# Reshaping a nanobody against a Beggiatoa acetyltransferase

A glutamate on a surface loop is the landmark of this site on the target, an acetyltransferase (N-acetylglutamate synthase) from Beggiatoa. The site also takes in a neighbouring helix and, near the end of the chain, a second helix that runs into a loop.

Target sequence: MAFISVAEPDDLSRIQRLLIDCHLPFEDLTPAHLQRFWVVKQGLTCIASIGLEEWGDIGLLRSLAVRFPHRNNDLASELVDMAELYAKDQKLKALYLLTTTAVAFFSKRHYQLITRENFPEVLKQTAEFHSLCPATAVCMWKPL

Starting nanobody: EVQLVESGGGLVQAGGSLRLSCVASGITFGNGRVAWYRQPPGNERDWVATIWDGNTYYADSVKGRFTVSRDNAKNTLYLQMNSLEPEDTATYYCWDYYNEIWGQGTLVTVSS

In silico complex, binder last:
Amino acid sequence: MAFISVAEPDDLSRIQRLLIDCHLPFEDLTPAHLQRFWVVKQGLTCIASIGLEEWGDIGLLRSLAVRFPHRNNDLASELVDMAELYAKDQKLKALYLLTTTAVAFFSKRHYQLITRENFPEVLKQTAEFHSLCPATAVCMWKPL
Amino acid sequence: EVQLVESGGGLVQAGGSLRLSCVASGITFGNGRVAWYRQPPGNERDWVATIWDGNTYYADSVKGRFTVSRDNAKNTLYLQMNSLEPEDTATYYCWDYYNEIWGQGTLVTVSS
């Protein structure tokens, strides 16, 4: 059984290592971000994560990562569930994300495609928006 | 054709300095996320520094010694390396996150 917990400040370097290994943005992370990060740890290693950035009444999901030997969708699903529950508790109206590799996963969870043009302007200022993979990266969202 | 070409590597004594360049063609760096990585002999490629939308970030091992910068007029990424140590010996690579391309690398050897 995997135990999901809120990241602790001391987890910063472990989360960064996970994101580097998964080819995801990591340089902009601060200890303050970790208050809205959920992680799965195995010993001293972070094996999975998800983060949420709150921007007014909407949220940006980021840094959904699972190390290769543990990629069976259970961890990713549980992490998204935790972030969504938190977002609903905080009364956010919608969640947004950008992905190249997880379109089918998020579509199954009722996230919908949205064009880069229609992506909320406030979110276009984020490191996640500026760090998008090639032009084929997909923007998605879900009302809560 | 998109290409990144690193230069400026070489042999240097410990305590010395080098400046690496990475020239992009076929793309424009702009304010995008571009980085230096290095691969020590026999080891994995490790992150060194990133410049992203005017901000700079450094691995702990190089903070205070290395400076990353970008000249958009020349479409060039730089790495100024000061106070070099033998542990800095590696092939240094330029990486563009948006286009997902590596340069060919430039070898830096720091002798004691």

At the outset that glutamate, Glu27, meets the binder's Arg33, Trp47, Thr50, Tyr57 and Tyr97. Numbering is sequential along each chain rather than by an antibody scheme. Every structure and outcome here is computed, with each substitution judged from a predicted interface rather than by measurement. Each step alters the template, meaning the best design so far.

## G32T and Y97S

What happens when the binder's Gly32 becomes threonine and Tyr97 becomes serine? The pair is expected to enhance affinity. In CDR1, Thr32 rests against target Ser131, where glycine has no steady contact. In CDR3, Ser97 gives up the tyrosine's hydrogen bond to target Glu27 and only grazes Leu132 and Pro134. Binder Arg33 and Trp52 gain packing on target Glu27 and Asp28 respectively, though binder Asp46 nears the like-charged target Asp21. The new packing may outweigh the costs, and both substitutions enter the template.

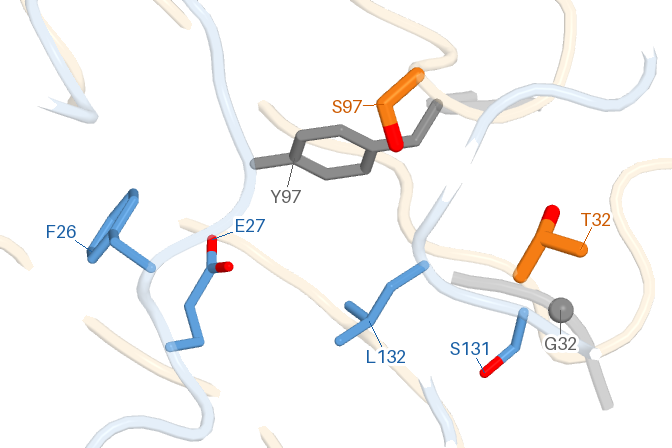
G32T and Y97S near target Glu27, Ser131 and Leu132, with old side chains gray, new ones orange and target residues blue. Only one of the repeated predictions is pictured each time, with dashes for its possible hydrogen bonds; some don't hold up in repeat predictions, and the text doesn't count them.

## N31R

Does arginine in place of the binder's Asn31 matter? Computed binding is about level, so the template stands. Neither side chain holds a steady target contact from this CDR1 position. A hydrogen bond from binder Glu100 to target Thr136 disappears without evident cost.

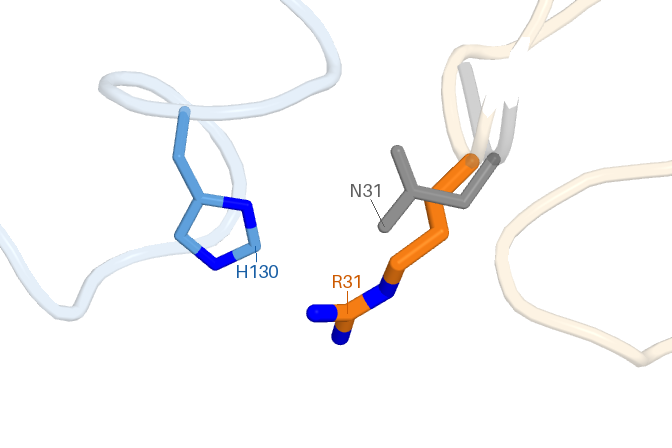
N31R beside target His130.

## T50A and W52T

What if CDR2 takes alanine for Thr50 and threonine for Trp52? This is expected to hurt, and the variant cannot be placed reliably. In the template, Thr50 hydrogen-bonds to target Glu27, while Trp52 bonds to target Ser131 and covers Asp28, Ala127 and Leu132. Removing a hydroxyl and a broad ring together probably strips away too much support.

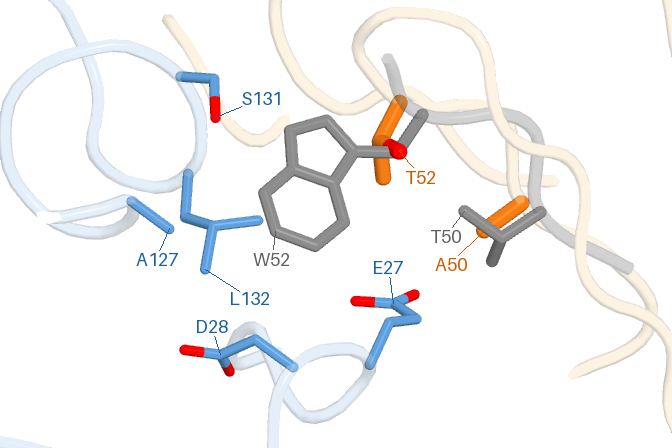
T50A and W52T with target Glu27, Asp28, Ala127, Ser131 and Leu132.

## V34T and T50S

How does the binder fare with threonine for Val34 and serine for Thr50? Computed binding goes up, and both are carried forward. Ser50 keeps the hydrogen bond and packing with target Glu27, while position 34 has no steady contact either way. Binder Arg33 leaves target Pro25 and gains a backbone-to-backbone hydrogen bond with target Ser131, which loses its bond to binder Trp52. The loops may settle more comfortably, but neither substitution can take sole credit.

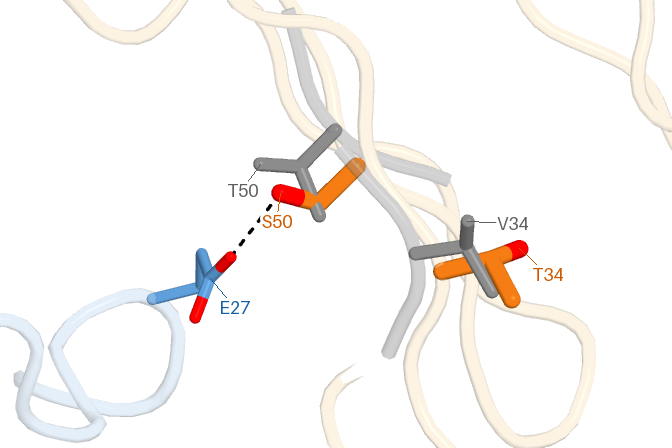
V34T and T50S with target Glu27.

## S50P and Y57L

What comes of proline for Ser50 and leucine for Tyr57 in CDR2? They are expected to reduce affinity sharply, and no dependable complex emerges. Both original residues touch target Glu27. Proline removes the hydroxyl that bonds to it and constrains the backbone, a plausible cause, although this step cannot separate the two substitutions.

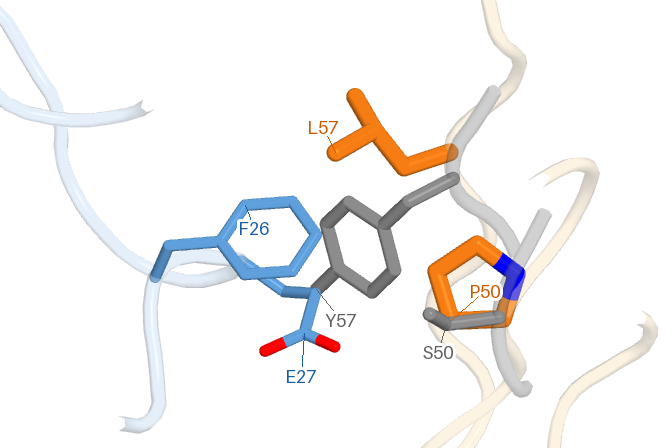
S50P and Y57L with target Phe26 and Glu27.

## Y57S

What about serine for the binder's Tyr57? The prediction hardly moves, and tyrosine stays. Serine still lies against target Glu27, though binder Trp52 loses contact with target Asp28 and Ala127. The tyrosine ring therefore seems to contribute little.

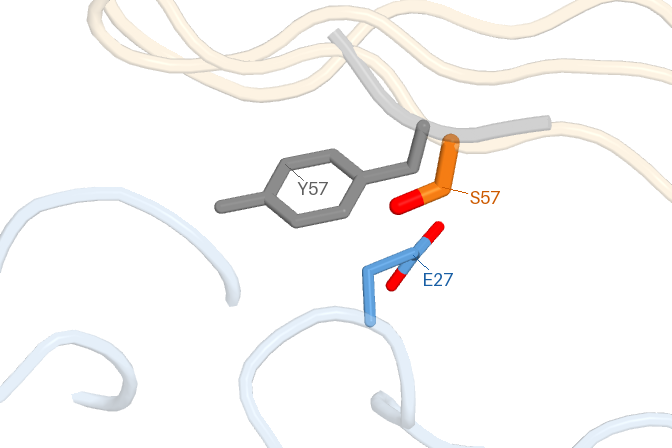
Y57S beside target Glu27.

## Y57L

And leucine alone for Tyr57? It is expected to help, and joins the template. Leucine keeps the contact with target Glu27 and also reaches Phe26, while binder Trp52 again lets go of target Asp28 and Ala127. A hydrophobic side chain meeting a phenyl ring is the likely gain. This also points to proline as the trouble in the earlier pair.

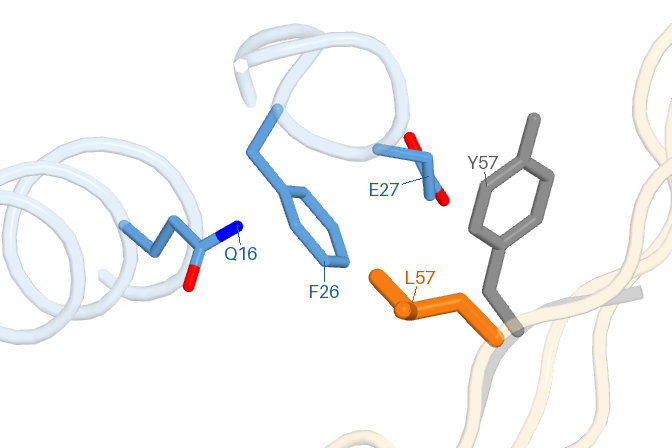
Y57L with target Gln16, Phe26 and Glu27.

## N31Q and S50L

How do glutamine for Asn31 and leucine for Ser50 affect the binder? Computed binding drops steeply, leaving its placement uncertain. Asn31 only brushes target His130 and Ser131, whereas Ser50 hydrogen-bonds to target Glu27. The likelier culprit is leucine, which would set nonpolar bulk against a carboxylate.

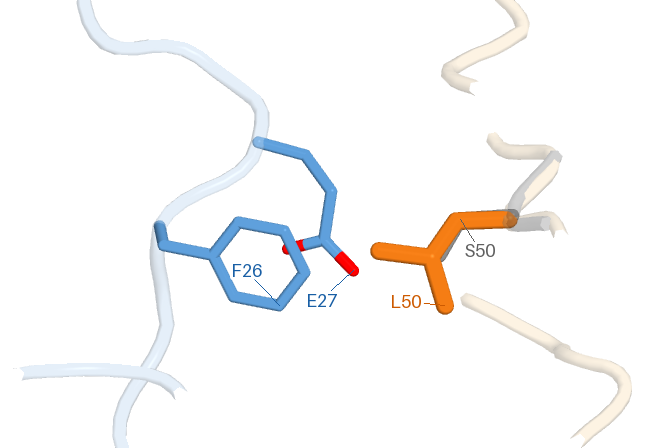
S50L, laid onto the earlier design's pose, with target Phe26 and Glu27.

## L57G and S97G

What if the binder's Leu57 and Ser97 both become glycine? This is expected to hurt badly. Gly57 loses the packing on target Phe26 and Glu27, and Gly97 merely skims target Pro134. Binder Asn31 gains a hydrogen bond to target His130 and Trp52 regains target Asp28, but these do not compensate. Lost packing and a looser backbone may both contribute.

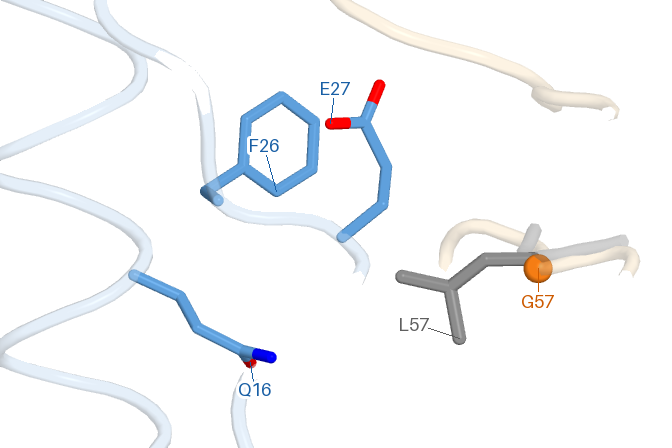
L57G with target Gln16, Phe26 and Glu27.

## Y98L

What does leucine do in place of Tyr98 in CDR3? It is expected to reduce affinity greatly. Tyrosine lies against target Pro134 and Ala135, and its backbone hydrogen-bonds to that of Ala135. Leucine keeps the Ala135 contacts but loses Pro134. Aromatic rings often stack well on proline, which may be what leucine cannot supply.

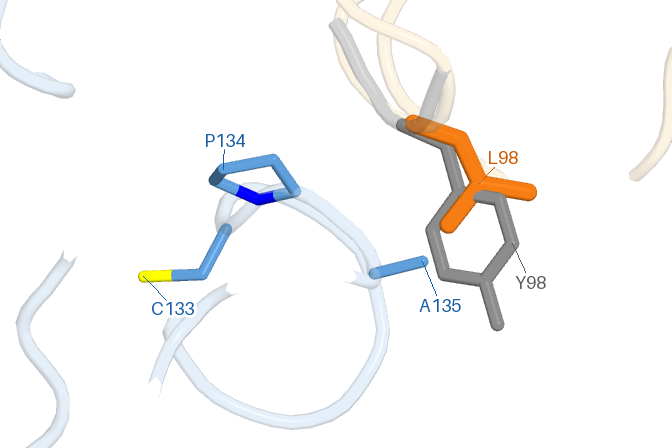
Y98L with target Cys133, Pro134 and Ala135.

## T32Y and S50T

What follows when the binder's Thr32 becomes tyrosine and Ser50 returns to threonine? Computed binding goes down. Tyr32 reaches target His130 as well as Ser131, and Thr50 keeps the bond to target Glu27. Elsewhere, binder Arg33 regains target Pro25, Trp52 trades target Ser131 for Asp28, and Tyr98 slips off target Pro134. The extra bulk may displace useful neighbours.

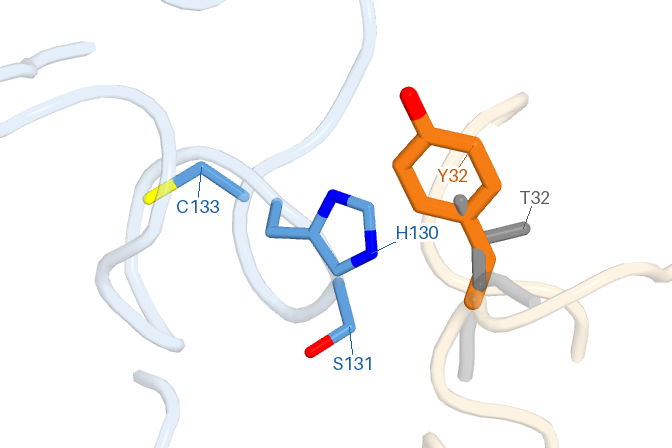
T32Y with target His130, Ser131 and Cys133.

## E100Q

Does it matter if Glu100 in CDR3 becomes glutamine? Yes, computed binding falls a long way. Glutamine still touches target Pro134 but loses the hydrogen bond to Thr136, while binder Ser97 gains one to the backbone of target Leu132. A carboxylate is generally a stronger acceptor than an amide. Yet N31R loses the same bond without penalty, so the charge itself may matter.

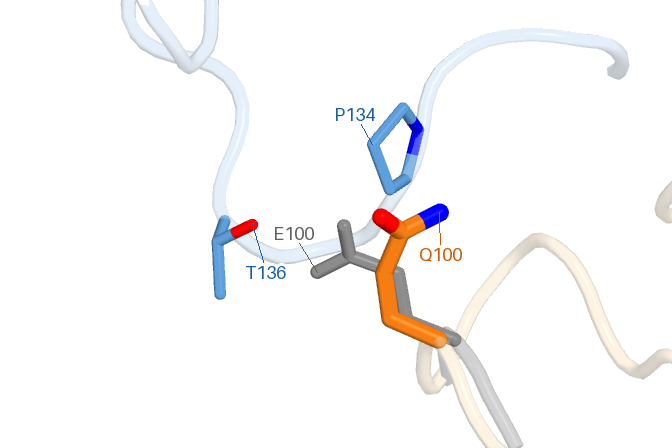
E100Q with target Pro134 and Thr136.

## L57I

How does isoleucine compare with the binder's Leu57? It is expected to reduce affinity. Ile57 holds target Glu27 but misses Phe26, and a new hydrogen bond from binder Asn31 to target His130 does not make up the difference. Branching closer to the backbone probably gives a poorer fit to the ring.

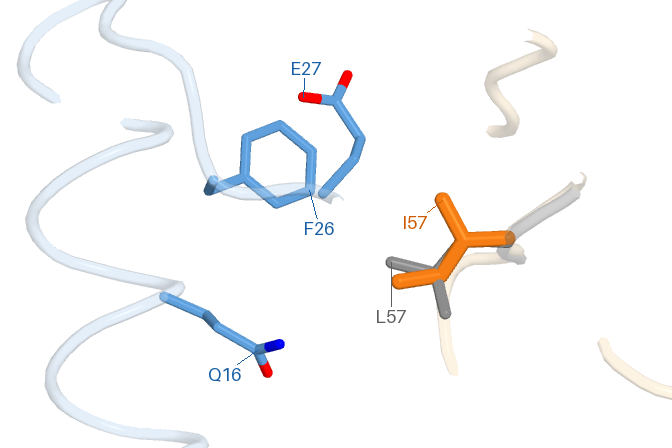
L57I with target Gln16, Phe26 and Glu27.

## S50R and Y98L

What if the binder takes arginine for Ser50 and leucine for Tyr98? The pair is expected to hurt severely, and the modelled arrangement is unreliable. Arginine could complement target Glu27 in charge, but may be too long for the space serine occupies. Since Y98L alone is already very costly beside target Pro134, arginine's share is unknown.

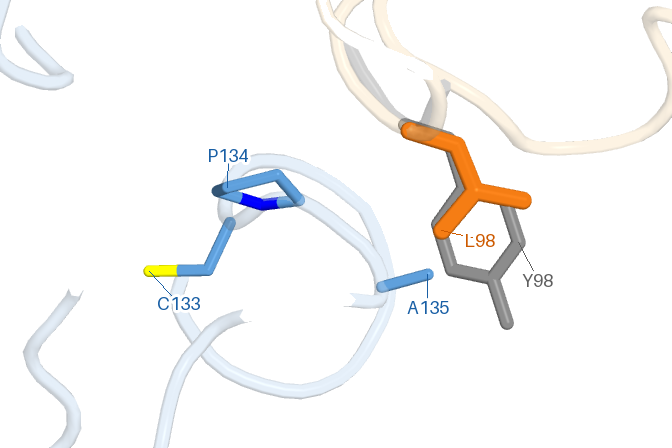
Y98L, laid onto the earlier design's pose, with target Cys133, Pro134 and Ala135.

## N31H

What does histidine do in place of the binder's Asn31? It is expected to enhance affinity, and the template adopts it. Where asparagine makes only glancing contact with target His130 and Ser131, histidine nestles against His130 and hydrogen-bonds to its backbone. A compact polar ring seems able to do both jobs, whereas the flexible arginine tried on an earlier template finds no steady hold.

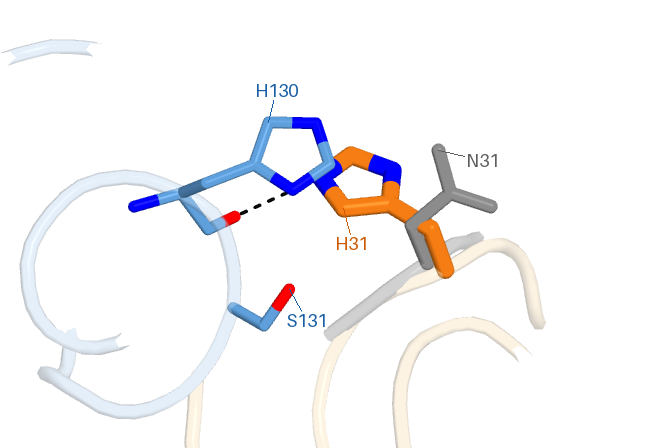
N31H with target His130 and Ser131.

## Y98M

How does methionine serve in place of the binder's Tyr98? Computed binding goes down sharply. Methionine retains the packing on target Pro134 and Ala135 and the backbone bond, and binder Asp46 even moves clear of target Asp21. The contacts do not explain the loss, though together with Y98L it suggests a preference for tyrosine's flat, rigid side chain.

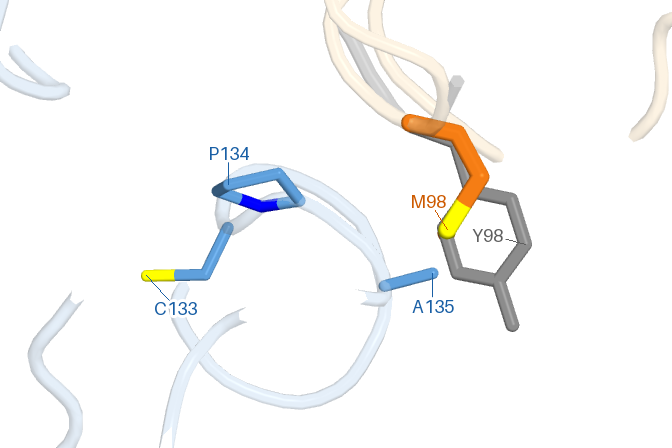
Y98M with target Cys133, Pro134 and Ala135.

## D53L

What happens when Asp53 in CDR2 becomes leucine? A large loss of affinity is expected. Aspartate scarcely reaches target His130 and Ser131, whereas leucine settles against His130, and binder Asp46 again parts from target Asp21. These contacts leave the result unexplained. Perhaps aspartate supports the shape of the loop.

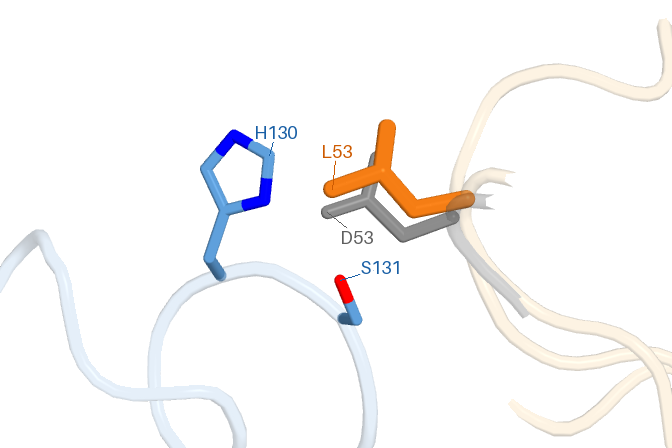
D53L with target His130 and Ser131.

## W52R and S97G

What do arginine for Trp52 and glycine for Ser97 do to the binder? Computed binding plunges, with no trustworthy fit to the target. Trp52 spans target Glu27, Ser131 and Leu132, while Ser97 lightly touches target Leu132 and Pro134. Losing the bridging ring is a likely cause, but S97G is never tested alone.

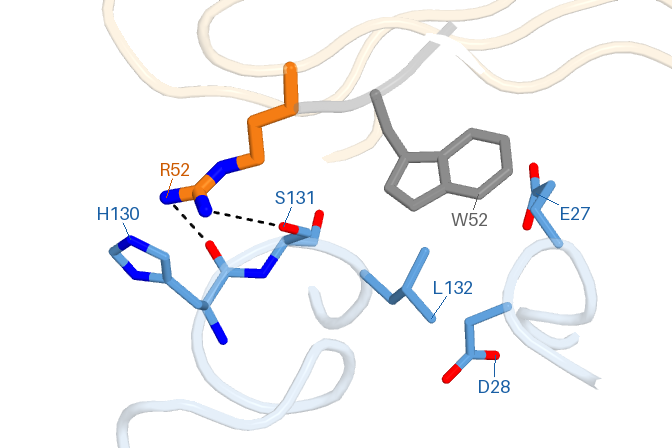
W52R with target Glu27, Asp28, His130, Ser131 and Leu132.

## The resulting design

The best design overall is the template that emerges from the N31H step. It carries N31H, G32T, V34T, T50S, Y57L and Y97S. Its interface is confidently modelled, and its computed binding is far above that of the starting nanobody.

Final sequence: EVQLVESGGGLVQAGGSLRLSCVASGITFGHTRTAWYRQPPGNERDWVASIWDGNTLYADSVKGRFTVSRDNAKNTLYLQMNSLEPEDTATYYCWDSYNEIWGQGTLVTVSS

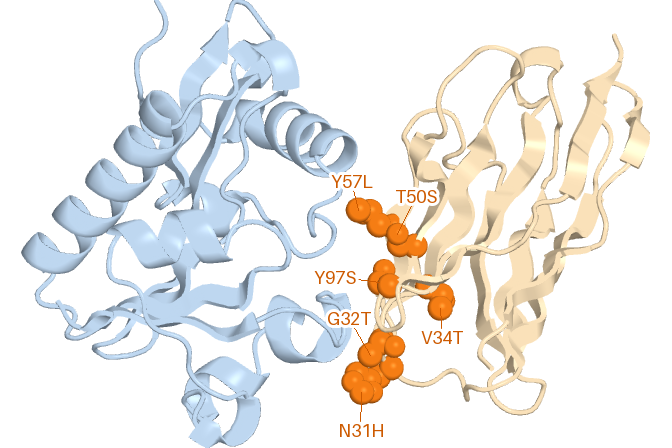
The whole final complex, with the target pale blue, the binder pale orange and side chains that differ from the start as orange spheres.

## What does this target want from a binder?

The predictions favor surrounding target Glu27 with a salt bridge from binder Arg33 and a small hydroxyl side chain at position 50. Beside it, target Phe26 suits hydrophobic partners: binder Leu57 and framework Trp47, which also covers target Ile20. The broad ring of binder Trp52 links this patch to target Ser131 and Leu132. Framework Asp46 forms a salt bridge with target Arg17, though it remains near target Asp21.

Along the target's stretch from His130 to Thr136, the predictions favor binder His31, Tyr98 and a negatively charged Glu100, supported by backbone hydrogen bonds from Arg33 and Tyr98. The binder's Thr32 and Ser97 are favored as a pair, as are Thr34 and Ser50.

They disfavor aliphatic replacements for binder Tyr98, glutamine at 100, isoleucine at 57 and leucine at 53. Removing the hydroxyl at 50 or the ring at 52 also looks costly, although that evidence comes only from paired substitutions.